Researcher: A tyrosine on one of the target's strands lies at the heart of this site, beside a methionine and an arginine. The target is a DUF3060 domain-containing protein from Mycobacterium sp., and the binder is a helical miniprotein of 82 residues.

Target sequence: MQWSTPCRAVAAAAVAIAFASAAGAPSGHAKNGDTHITGEGVEETVDCNGATLLVDGTRNTVNALGTCWAVSVMGSGHTVVADNVIHDITVYGSNESVFFKNGDPVVWDRGRELGMTNRISHVGS

Starting binder: SNEEKQVLNMLKLRKEYMEFRAEHDGVKDSPLVQLVLKIFEFIINSFEKGEMTEEEAMKLMQLPMKIFAPAMEAAREAQEQQ

This is the structural model for those sequences.
Amino acid sequence: MQWSTPCRAVAAAAVAIAFASAAGAPSGHAKNGDTHITGEGVEETVDCNGATLLVDGTRNTVNALGTCWAVSVMGSGHTVVADNVIHDITVYGSNESVFFKNGDPVVWDRGRELGMTNRISHVGS
Amino acid sequence: SNEEKQVLNMLKLRKEYMEFRAEHDGVKDSPLVQLVLKIFEFIINSFEKGEMTEEEAMKLMQLPMKIFAPAMEAAREAQEQQ
Repeated sequence: MQWSTPCRAVAAAAVAIAFASAAGAPSGHAKNGDTHITGEGVEETVDCNGATLLVDGTRNTVNALGTCWAVSVMGSGHTVVADNVIHDITVYGSNESVFFKNGDPVVWDRGRELGMTNRISHVGS
Repeated sequence: SNEEKQVLNMLKLRKEYMEFRAEHDGVKDSPLVQLVLKIFEFIINSFEKGEMTEEEAMKLMQLPMKIFAPAMEAAREAQEQQ
């Protein structure tokens, strides 16, 4: 039972990995037009085509072209750059970076309410 | 401890996201989806109360995490047949 220090670091990593593999939908476009990105260290360029972008897993980099209705991010360590977001950006995870070039979405940082650090910023086009 | 609080908070955020996904996909009322969410809630509450160690919580959490995606898929398929 002498796992005190390494178990702490491993436990945090294991939780993030388990969430990525068990809870997320496969990457791709869903029947309702939504785009799901789930992976570990994946770099994707997608077109939201007016629907919702959902990102889960760990350390994914997503370049969202066109217009997203909404952006929803779970997991940890993601970077999302969106051209245009209309309705909302909701971040549930930790160490997420979400940048949007256009739009005036409502921003909800749910992770911050529980002590996580996220960055959600409007950036120049 | 700090690490235990971070793990607890991440589990709570994961549950919130799963609830959002179920509602967004219109399957929140599915008995299978609700069962998975209640198992998740039970483990989180037990860990928060100190009735379960972090190691025990992580082992038990594997089940609801593994079955969530299939439960969501099964619930969507049931809706499409109506």

How do the two meet?

Modeller: The binder's first helix lies across the target's Tyr92, Met74 and Arg110, while its third reaches the target helix carrying Val15 and Phe19. These structures and every change in binding are computed, with no measurement to confirm them. Each trial makes its swaps in the parent sequence, meaning the best binder so far.

Researcher: Compare the parent sequence with a variant carrying aspartate in place of Lys38. Which is predicted to bind more tightly?

Modeller: The variant, by a wide margin, so it becomes the parent sequence. Position 38 is on the second helix, and neither residue makes steady contact with the target. Reversing the charge might affect the binder's own fold or overall electrostatics, but the contacts don't explain the gain.

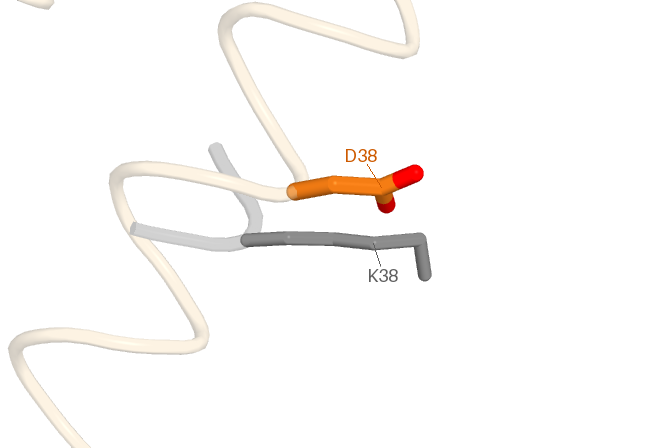
Aspartate in place of Lys38, with the old side chain gray and the new one orange; target residues, blue in these close-ups, are too distant to appear. Throughout, dashed lines are the polar contacts of just the one model drawn; the text counts only contacts that most of the models share.

Researcher: I'm worried that glutamate in place of Asn9 might wreck binding. Should I be?

Modeller: Yes, predicted binding is far worse. On the first helix, Asn9 rests against the target's Leu114 and hydrogen-bonds to its backbone. With glutamate, no reliable binding arrangement emerges. Asparagine's short, neutral amide may suit that backbone better than a longer, charged group.

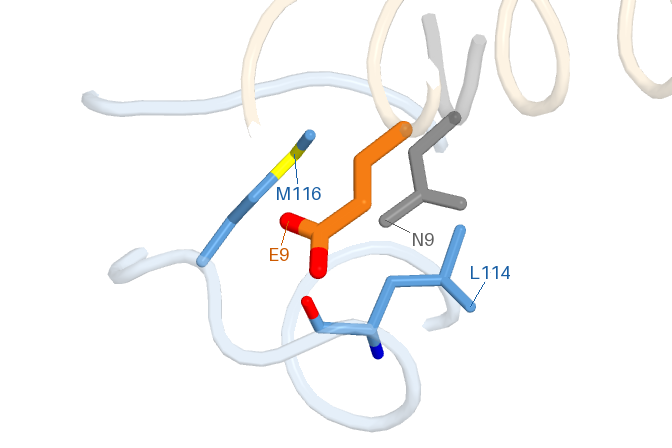
Glutamate in place of Asn9, with the target's Leu114 and Met116.

Researcher: Assume proline in place of Asp25. Is binding predicted to drop?

Modeller: Yes, steeply. Asp25, late in the first helix, sits near the like charge of the target's Asp34. Proline removes that repulsion, yet the binder's placement becomes uncertain. Lacking a backbone amide hydrogen, proline may distort the helix end.

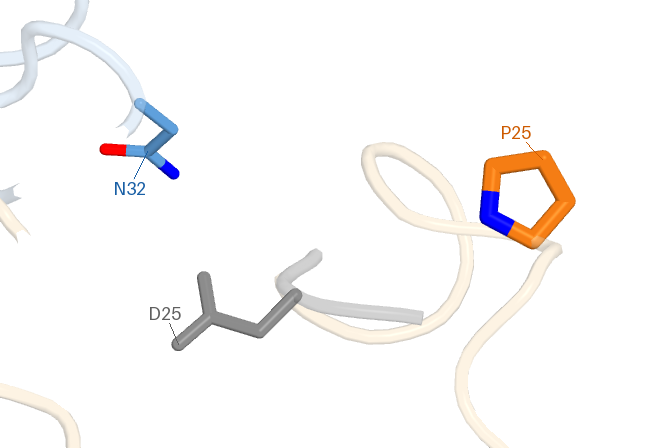
Proline in place of Asp25, overlaid on the parent's pose near the target's Asn32.

Researcher: With alanine in place of Arg21, which binds more tightly, variant or parent?

Modeller: The parent is predicted to, by far. Arg21, on the first helix, only grazes the target's Ala25, His36 and Leu54, and alanine still brushes the latter two. But the binder shifts. Its Asp25 gains a hydrogen bond to the target's His36, while Asn9 loses its backbone bond and Leu13 leaves the target's Gly111 and Met116. Even a lightly touching side chain may help position a helix.

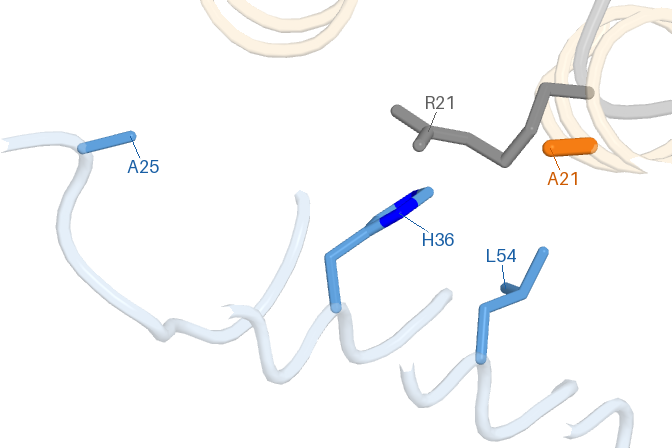
Alanine in place of Arg21, with the target's Ala25, His36 and Leu54.

Researcher: Should I worry about leucine in place of Glu16 together with arginine in place of Tyr17?

Modeller: Yes, binding is expected to suffer badly. Both sit midway along the first helix. Leucine keeps Glu16's contact with the target's Tyr92 and Arg110 but cannot form its salt bridge to Arg110. Arginine lies against the target's Met74 and Tyr92, as Tyr17 does, adding a salt bridge to Asp56 and a hydrogen bond to Ser72. The binder shifts and loses its Asn9 backbone bond. This trial can't apportion blame between the swaps.

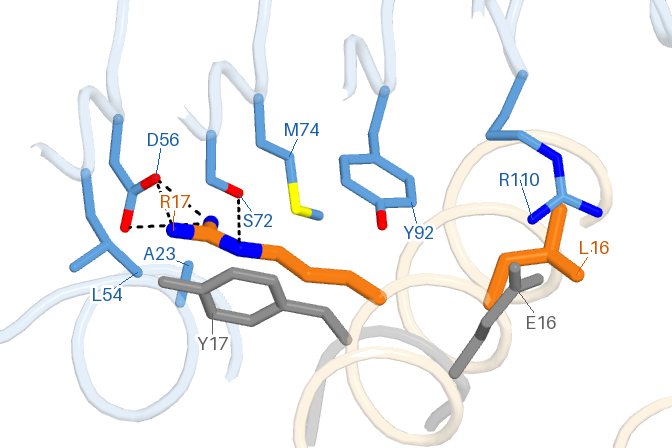
Leucine in place of Glu16 and arginine in place of Tyr17, with target residues including Asp56, Tyr92 and Arg110.

Researcher: Suppose we have asparagine in place of His24. Does predicted binding fall?

Modeller: Yes, a long way. His24, late in the first helix, hydrogen-bonds to the target's Asp34. The variant docks differently, with asparagine just skimming the target's His87 and Asp88. Histidine's reach to Asp34 may help fix this end of the helix.

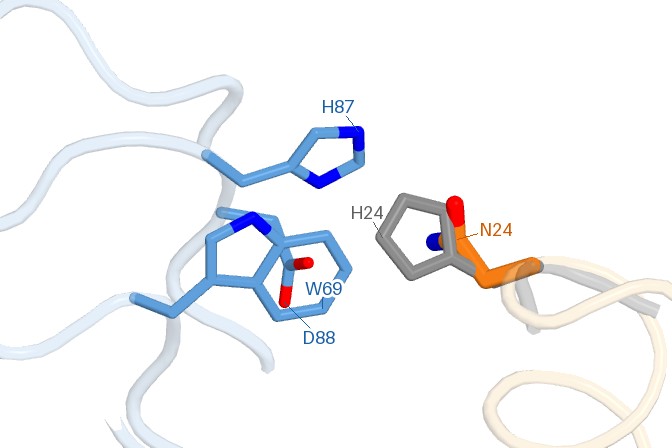
Asparagine in place of His24, with the parent overlaid on the new pose near the target's Trp69, His87 and Asp88.

Researcher: How does phenylalanine in place of Val7 compare with the parent sequence?

Modeller: The parent is predicted to bind more tightly, though the gap is smaller than in the previous trial. Val7, early in the first helix, has no steady target contact. The ring reaches the target's Ala14, but the binder's Glu16 loses its packing against the target's Arg110. The added bulk may disturb the fit farther along.

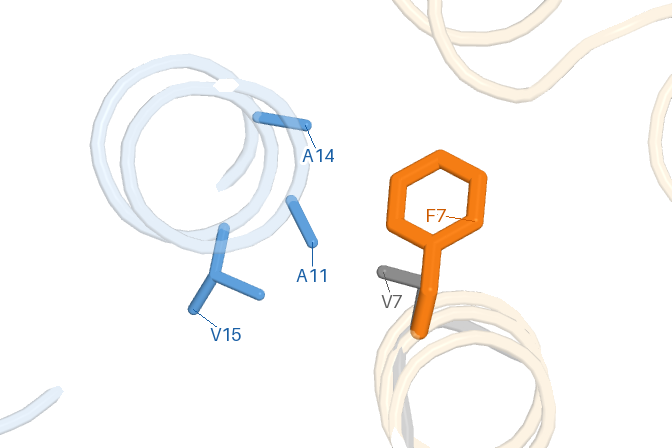
Phenylalanine in place of Val7, with the target's Ala11, Ala14 and Val15.

Researcher: Could glutamate in place of Asp25 spoil binding?

Modeller: No, it is predicted to enhance it, and the swap joins the parent sequence. Glutamate lightly touches the target's His36, and the close approach to the target's Asp34 disappears. Its extra length may carry the charge clear, and it also suits helices better. Elsewhere, the binder's Ala69 meets the target's Gly24, though the binder's Arg76 nears the like-charged target Lys31.

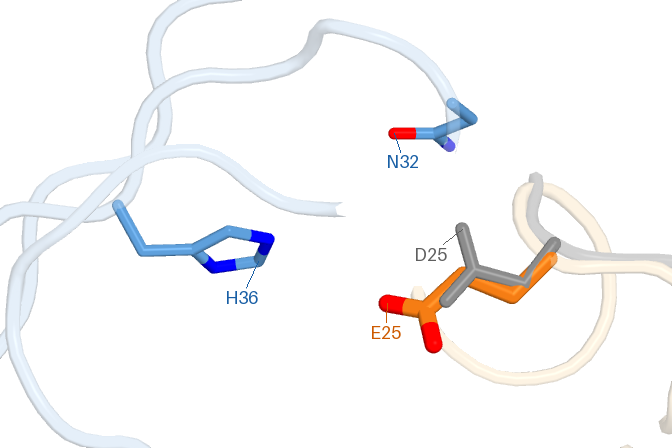
Glutamate in place of Asp25, with the target's Asn32 and His36.

Researcher: Assume leucine in place of Glu16, by itself. Is binding predicted to drop?

Modeller: Yes, sharply. Glu16 touches the target's Tyr92 and pairs with its Arg110, whereas the leucine variant has no dependable docking. With the swap isolated, the lost charge pairing is a likely cause.

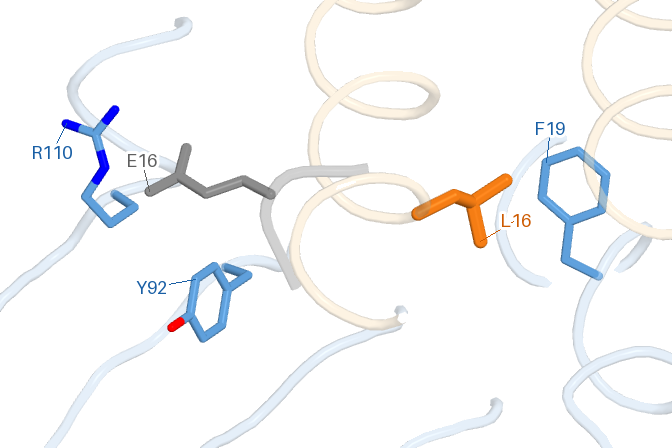
Leucine in place of Glu16, overlaid on the parent's pose near the target's Phe19, Tyr92 and Arg110.

Researcher: Which binds more tightly, the parent or a variant with valine in place of Arg14?

Modeller: The parent, by a large predicted margin. From the first helix, Arg14 lies against the target's Met74 and forms a salt bridge with its Asp56. With valine, no convincing complex emerges. Short and uncharged, it presumably cannot serve either partner.

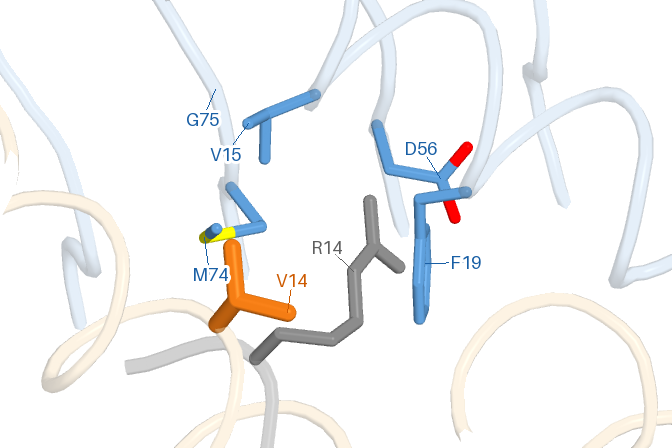
Valine in place of Arg14, with target residues including Asp56 and Met74.

Researcher: Is arginine in place of Tyr17, on its own, cause for worry?

Modeller: Yes, computed binding is much weaker. Tyr17 nestles against the target's Met74 and Tyr92, while the arginine variant has no trustworthy placement. A flat aromatic ring probably fits that largely nonpolar surface better than a flexible, charged chain.

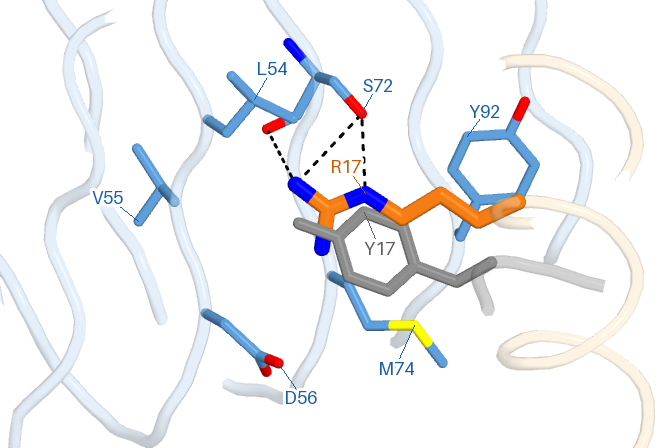
Arginine in place of Tyr17, with target residues including Met74 and Tyr92.

Researcher: Assume arginine in place of Tyr17 plus glutamate in place of Ala69. Does predicted binding drop?

Modeller: Yes, heavily. Arginine touches the target's Leu54, Met74 and Tyr92 and hydrogen-bonds to Ser72 and the Val55 backbone. On the third helix, glutamate trades alanine's contact with the target's Gly24 for Ala25. The binder shifts, losing the Asn9 backbone bond and bringing Glu25 near the target's Asp34. Since the arginine fares badly alone, this says little about the glutamate.

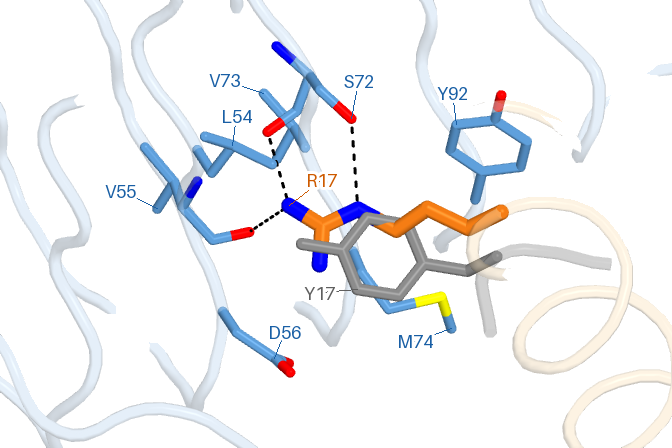
Arginine in place of Tyr17, with target residues including Val55, Ser72, Met74 and Tyr92.

Researcher: Now compare the current parent with leucine in place of Glu16 plus arginine in place of Tyr17. Which binds more tightly?

Modeller: The parent is strongly favored in the prediction. Arginine again pairs with the target's Asp56, while leucine forfeits the bridge to its Arg110. The binder slides, Asn9 loses its backbone bond, and Phe20 leaves the target's Leu54 and Ser72 for Trp108. A new salt bridge apparently doesn't repay the displaced contacts.

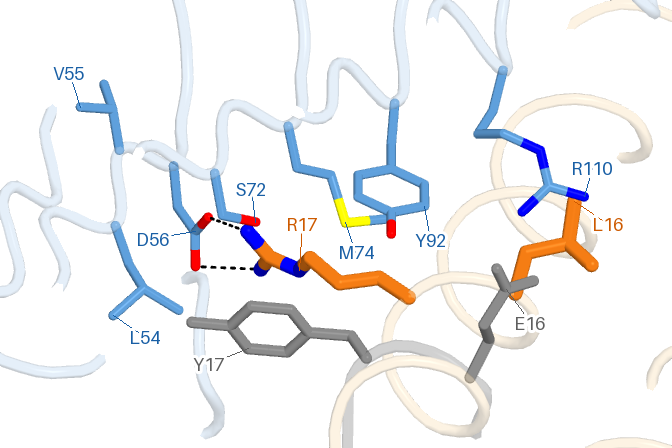
Leucine in place of Glu16 and arginine in place of Tyr17, with target residues including Asp56, Met74 and Arg110.

Researcher: I'm uneasy about tryptophan in place of Asn9. Should I be?

Modeller: Yes, predicted binding worsens greatly. Tryptophan still leans on the target's Leu114, but the hydrogen bond to that backbone is gone. Taken with the glutamate result, this suggests the position needs asparagine's particular reach and bonding geometry.

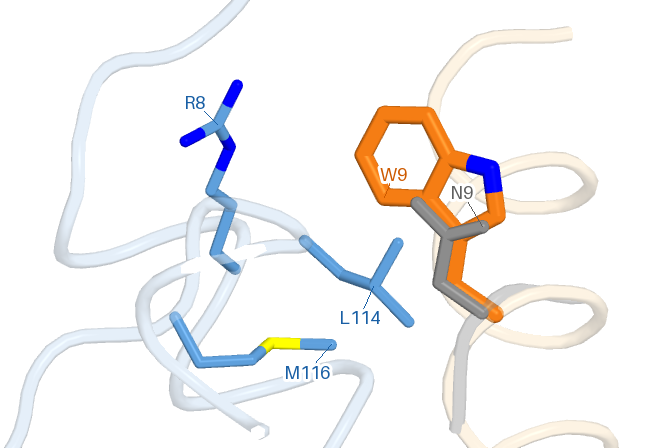
Tryptophan in place of Asn9, with the target's Arg8, Leu114 and Met116.

Researcher: Suppose arginine in place of Tyr17 comes with tyrosine in place of Phe20. Is a drop predicted?

Modeller: Yes, a large one. In the parent, Phe20 sits a helical turn beyond Tyr17, against the target's Leu54, Ser72 and Tyr92. The variant has no well-defined position on the target. The arginine alone could account for that, so the tyrosine's effect is unclear.

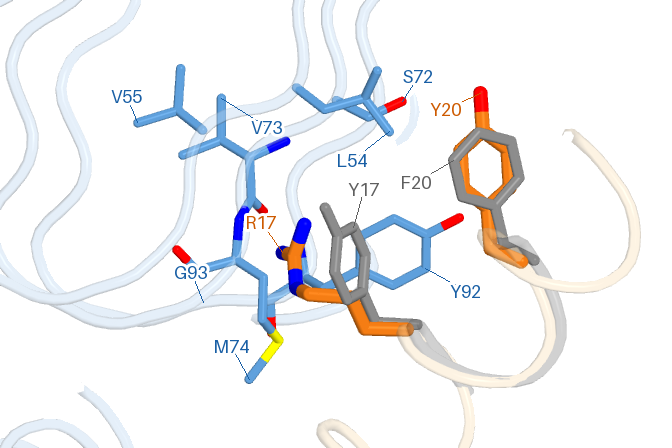
Arginine in place of Tyr17 and tyrosine in place of Phe20, overlaid on the parent's pose near target residues including Ser72, Met74 and Tyr92.

Researcher: Take tyrosine in place of Phe20 with glutamate in place of Ala69. Does variant or parent bind more tightly?

Modeller: The variant is predicted to, and both swaps enter the parent sequence. Tyrosine gives up the target's Leu54 but stays against Ser72 and Tyr92, adding a hydrogen bond to Ser72. Where alanine touches only the target's Gly24, glutamate extends along the loop through Pro26 and hydrogen-bonds to the Ala25 backbone. The binder's Arg76 also moves clear of the target's Lys31. Neither swap can be credited individually, but their earlier poor showings both included arginine at 17.

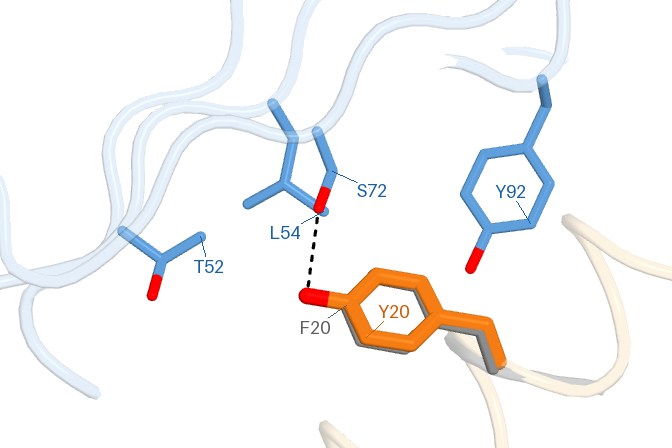
Tyrosine in place of Phe20, with the target's Thr52, Leu54, Ser72 and Tyr92.

Researcher: Might phenylalanine in place of Leu13 wreck binding?

Modeller: Yes, a severe loss is predicted. Leu13, on the first helix, fits among the target's Tyr92, Arg110, Gly111, Leu114 and Met116. With phenylalanine, the docking becomes unreliable. The pocket is probably too snug for a rigid ring.

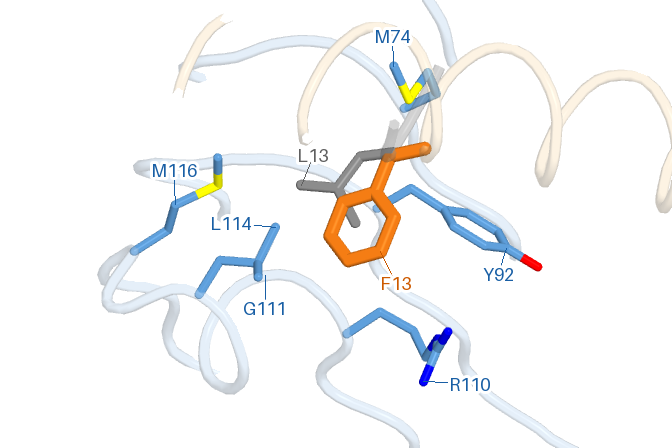
Phenylalanine in place of Leu13, with target residues including Tyr92, Leu114 and Met116.

Researcher: Assume lysine in place of Arg14 and aspartate in place of Glu69. Is binding predicted to drop?

Modeller: Yes, greatly, although both charges are preserved. Lysine keeps the bridge to the target's Asp56 and the contact with Met74. Aspartate keeps the bond to the target's Ala25 backbone but loses Gly24 and Pro26. The binder's Met10 and Met61 also leave the target's Ala12 and Phe19, respectively. Shorter side chains may loosen the fit, but neither swap can be singled out.

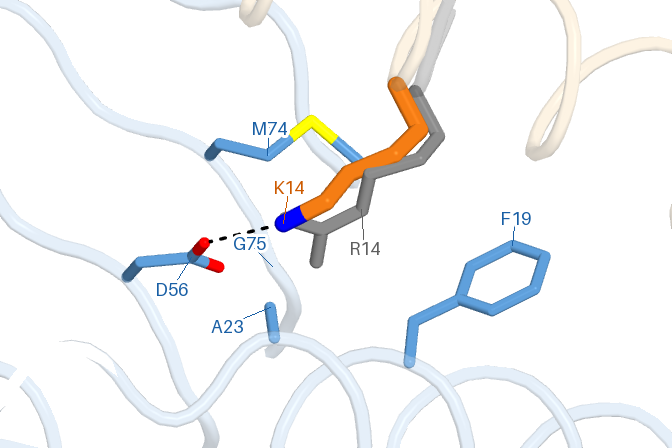
Lysine in place of Arg14, with target residues including Asp56 and Met74.

Researcher: Which design comes out best overall?

Modeller: The one carrying Tyr20, Glu25, Asp38 and Glu69. It is predicted to bind far better than the starting binder, with a confidently modelled interface.

Final binder: SNEEKQVLNMLKLRKEYMEYRAEHEGVKDSPLVQLVLDIFEFIINSFEKGEMTEEEAMKLMQLPMKIFEPAMEAAREAQEQQ

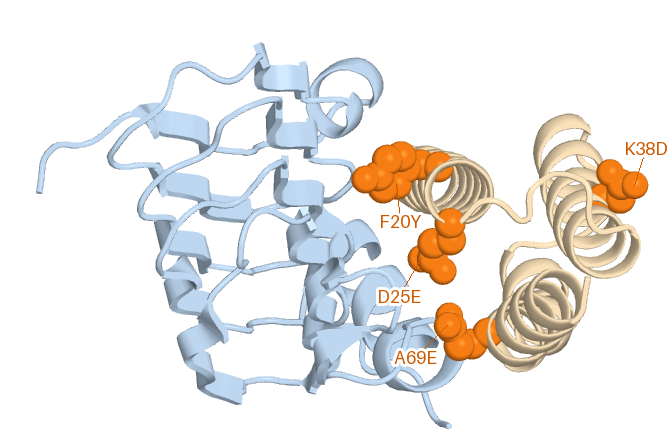
The final complex, with the target pale blue, the binder pale orange and the changed side chains as orange spheres.

Researcher: What does this target want from a binder?

Modeller: The predictions favor a first helix with leucine at 13 and an aromatic ring at 17, both against the target's Tyr92. Around them, they favor polar partners: Asn9 for the target's Leu114 backbone, Arg14 for its Asp56, Glu16 for its Arg110 and His24 for its Asp34. Tyr20, bonding to the target's Ser72, and Glu69, along its Gly24 to Pro26 loop, are favored as a pair. Third-helix methionines cover the target's Phe19, though no trial varies them.

At the margins, the predictions favor keeping Arg21, with glutamate at 25 and, for reasons the contacts don't reveal, aspartate at 38. They disfavor added bulk at 7, 9 or 13, proline at 25, arginine at 17, and new contacts that come at the cost of shifting the first helix.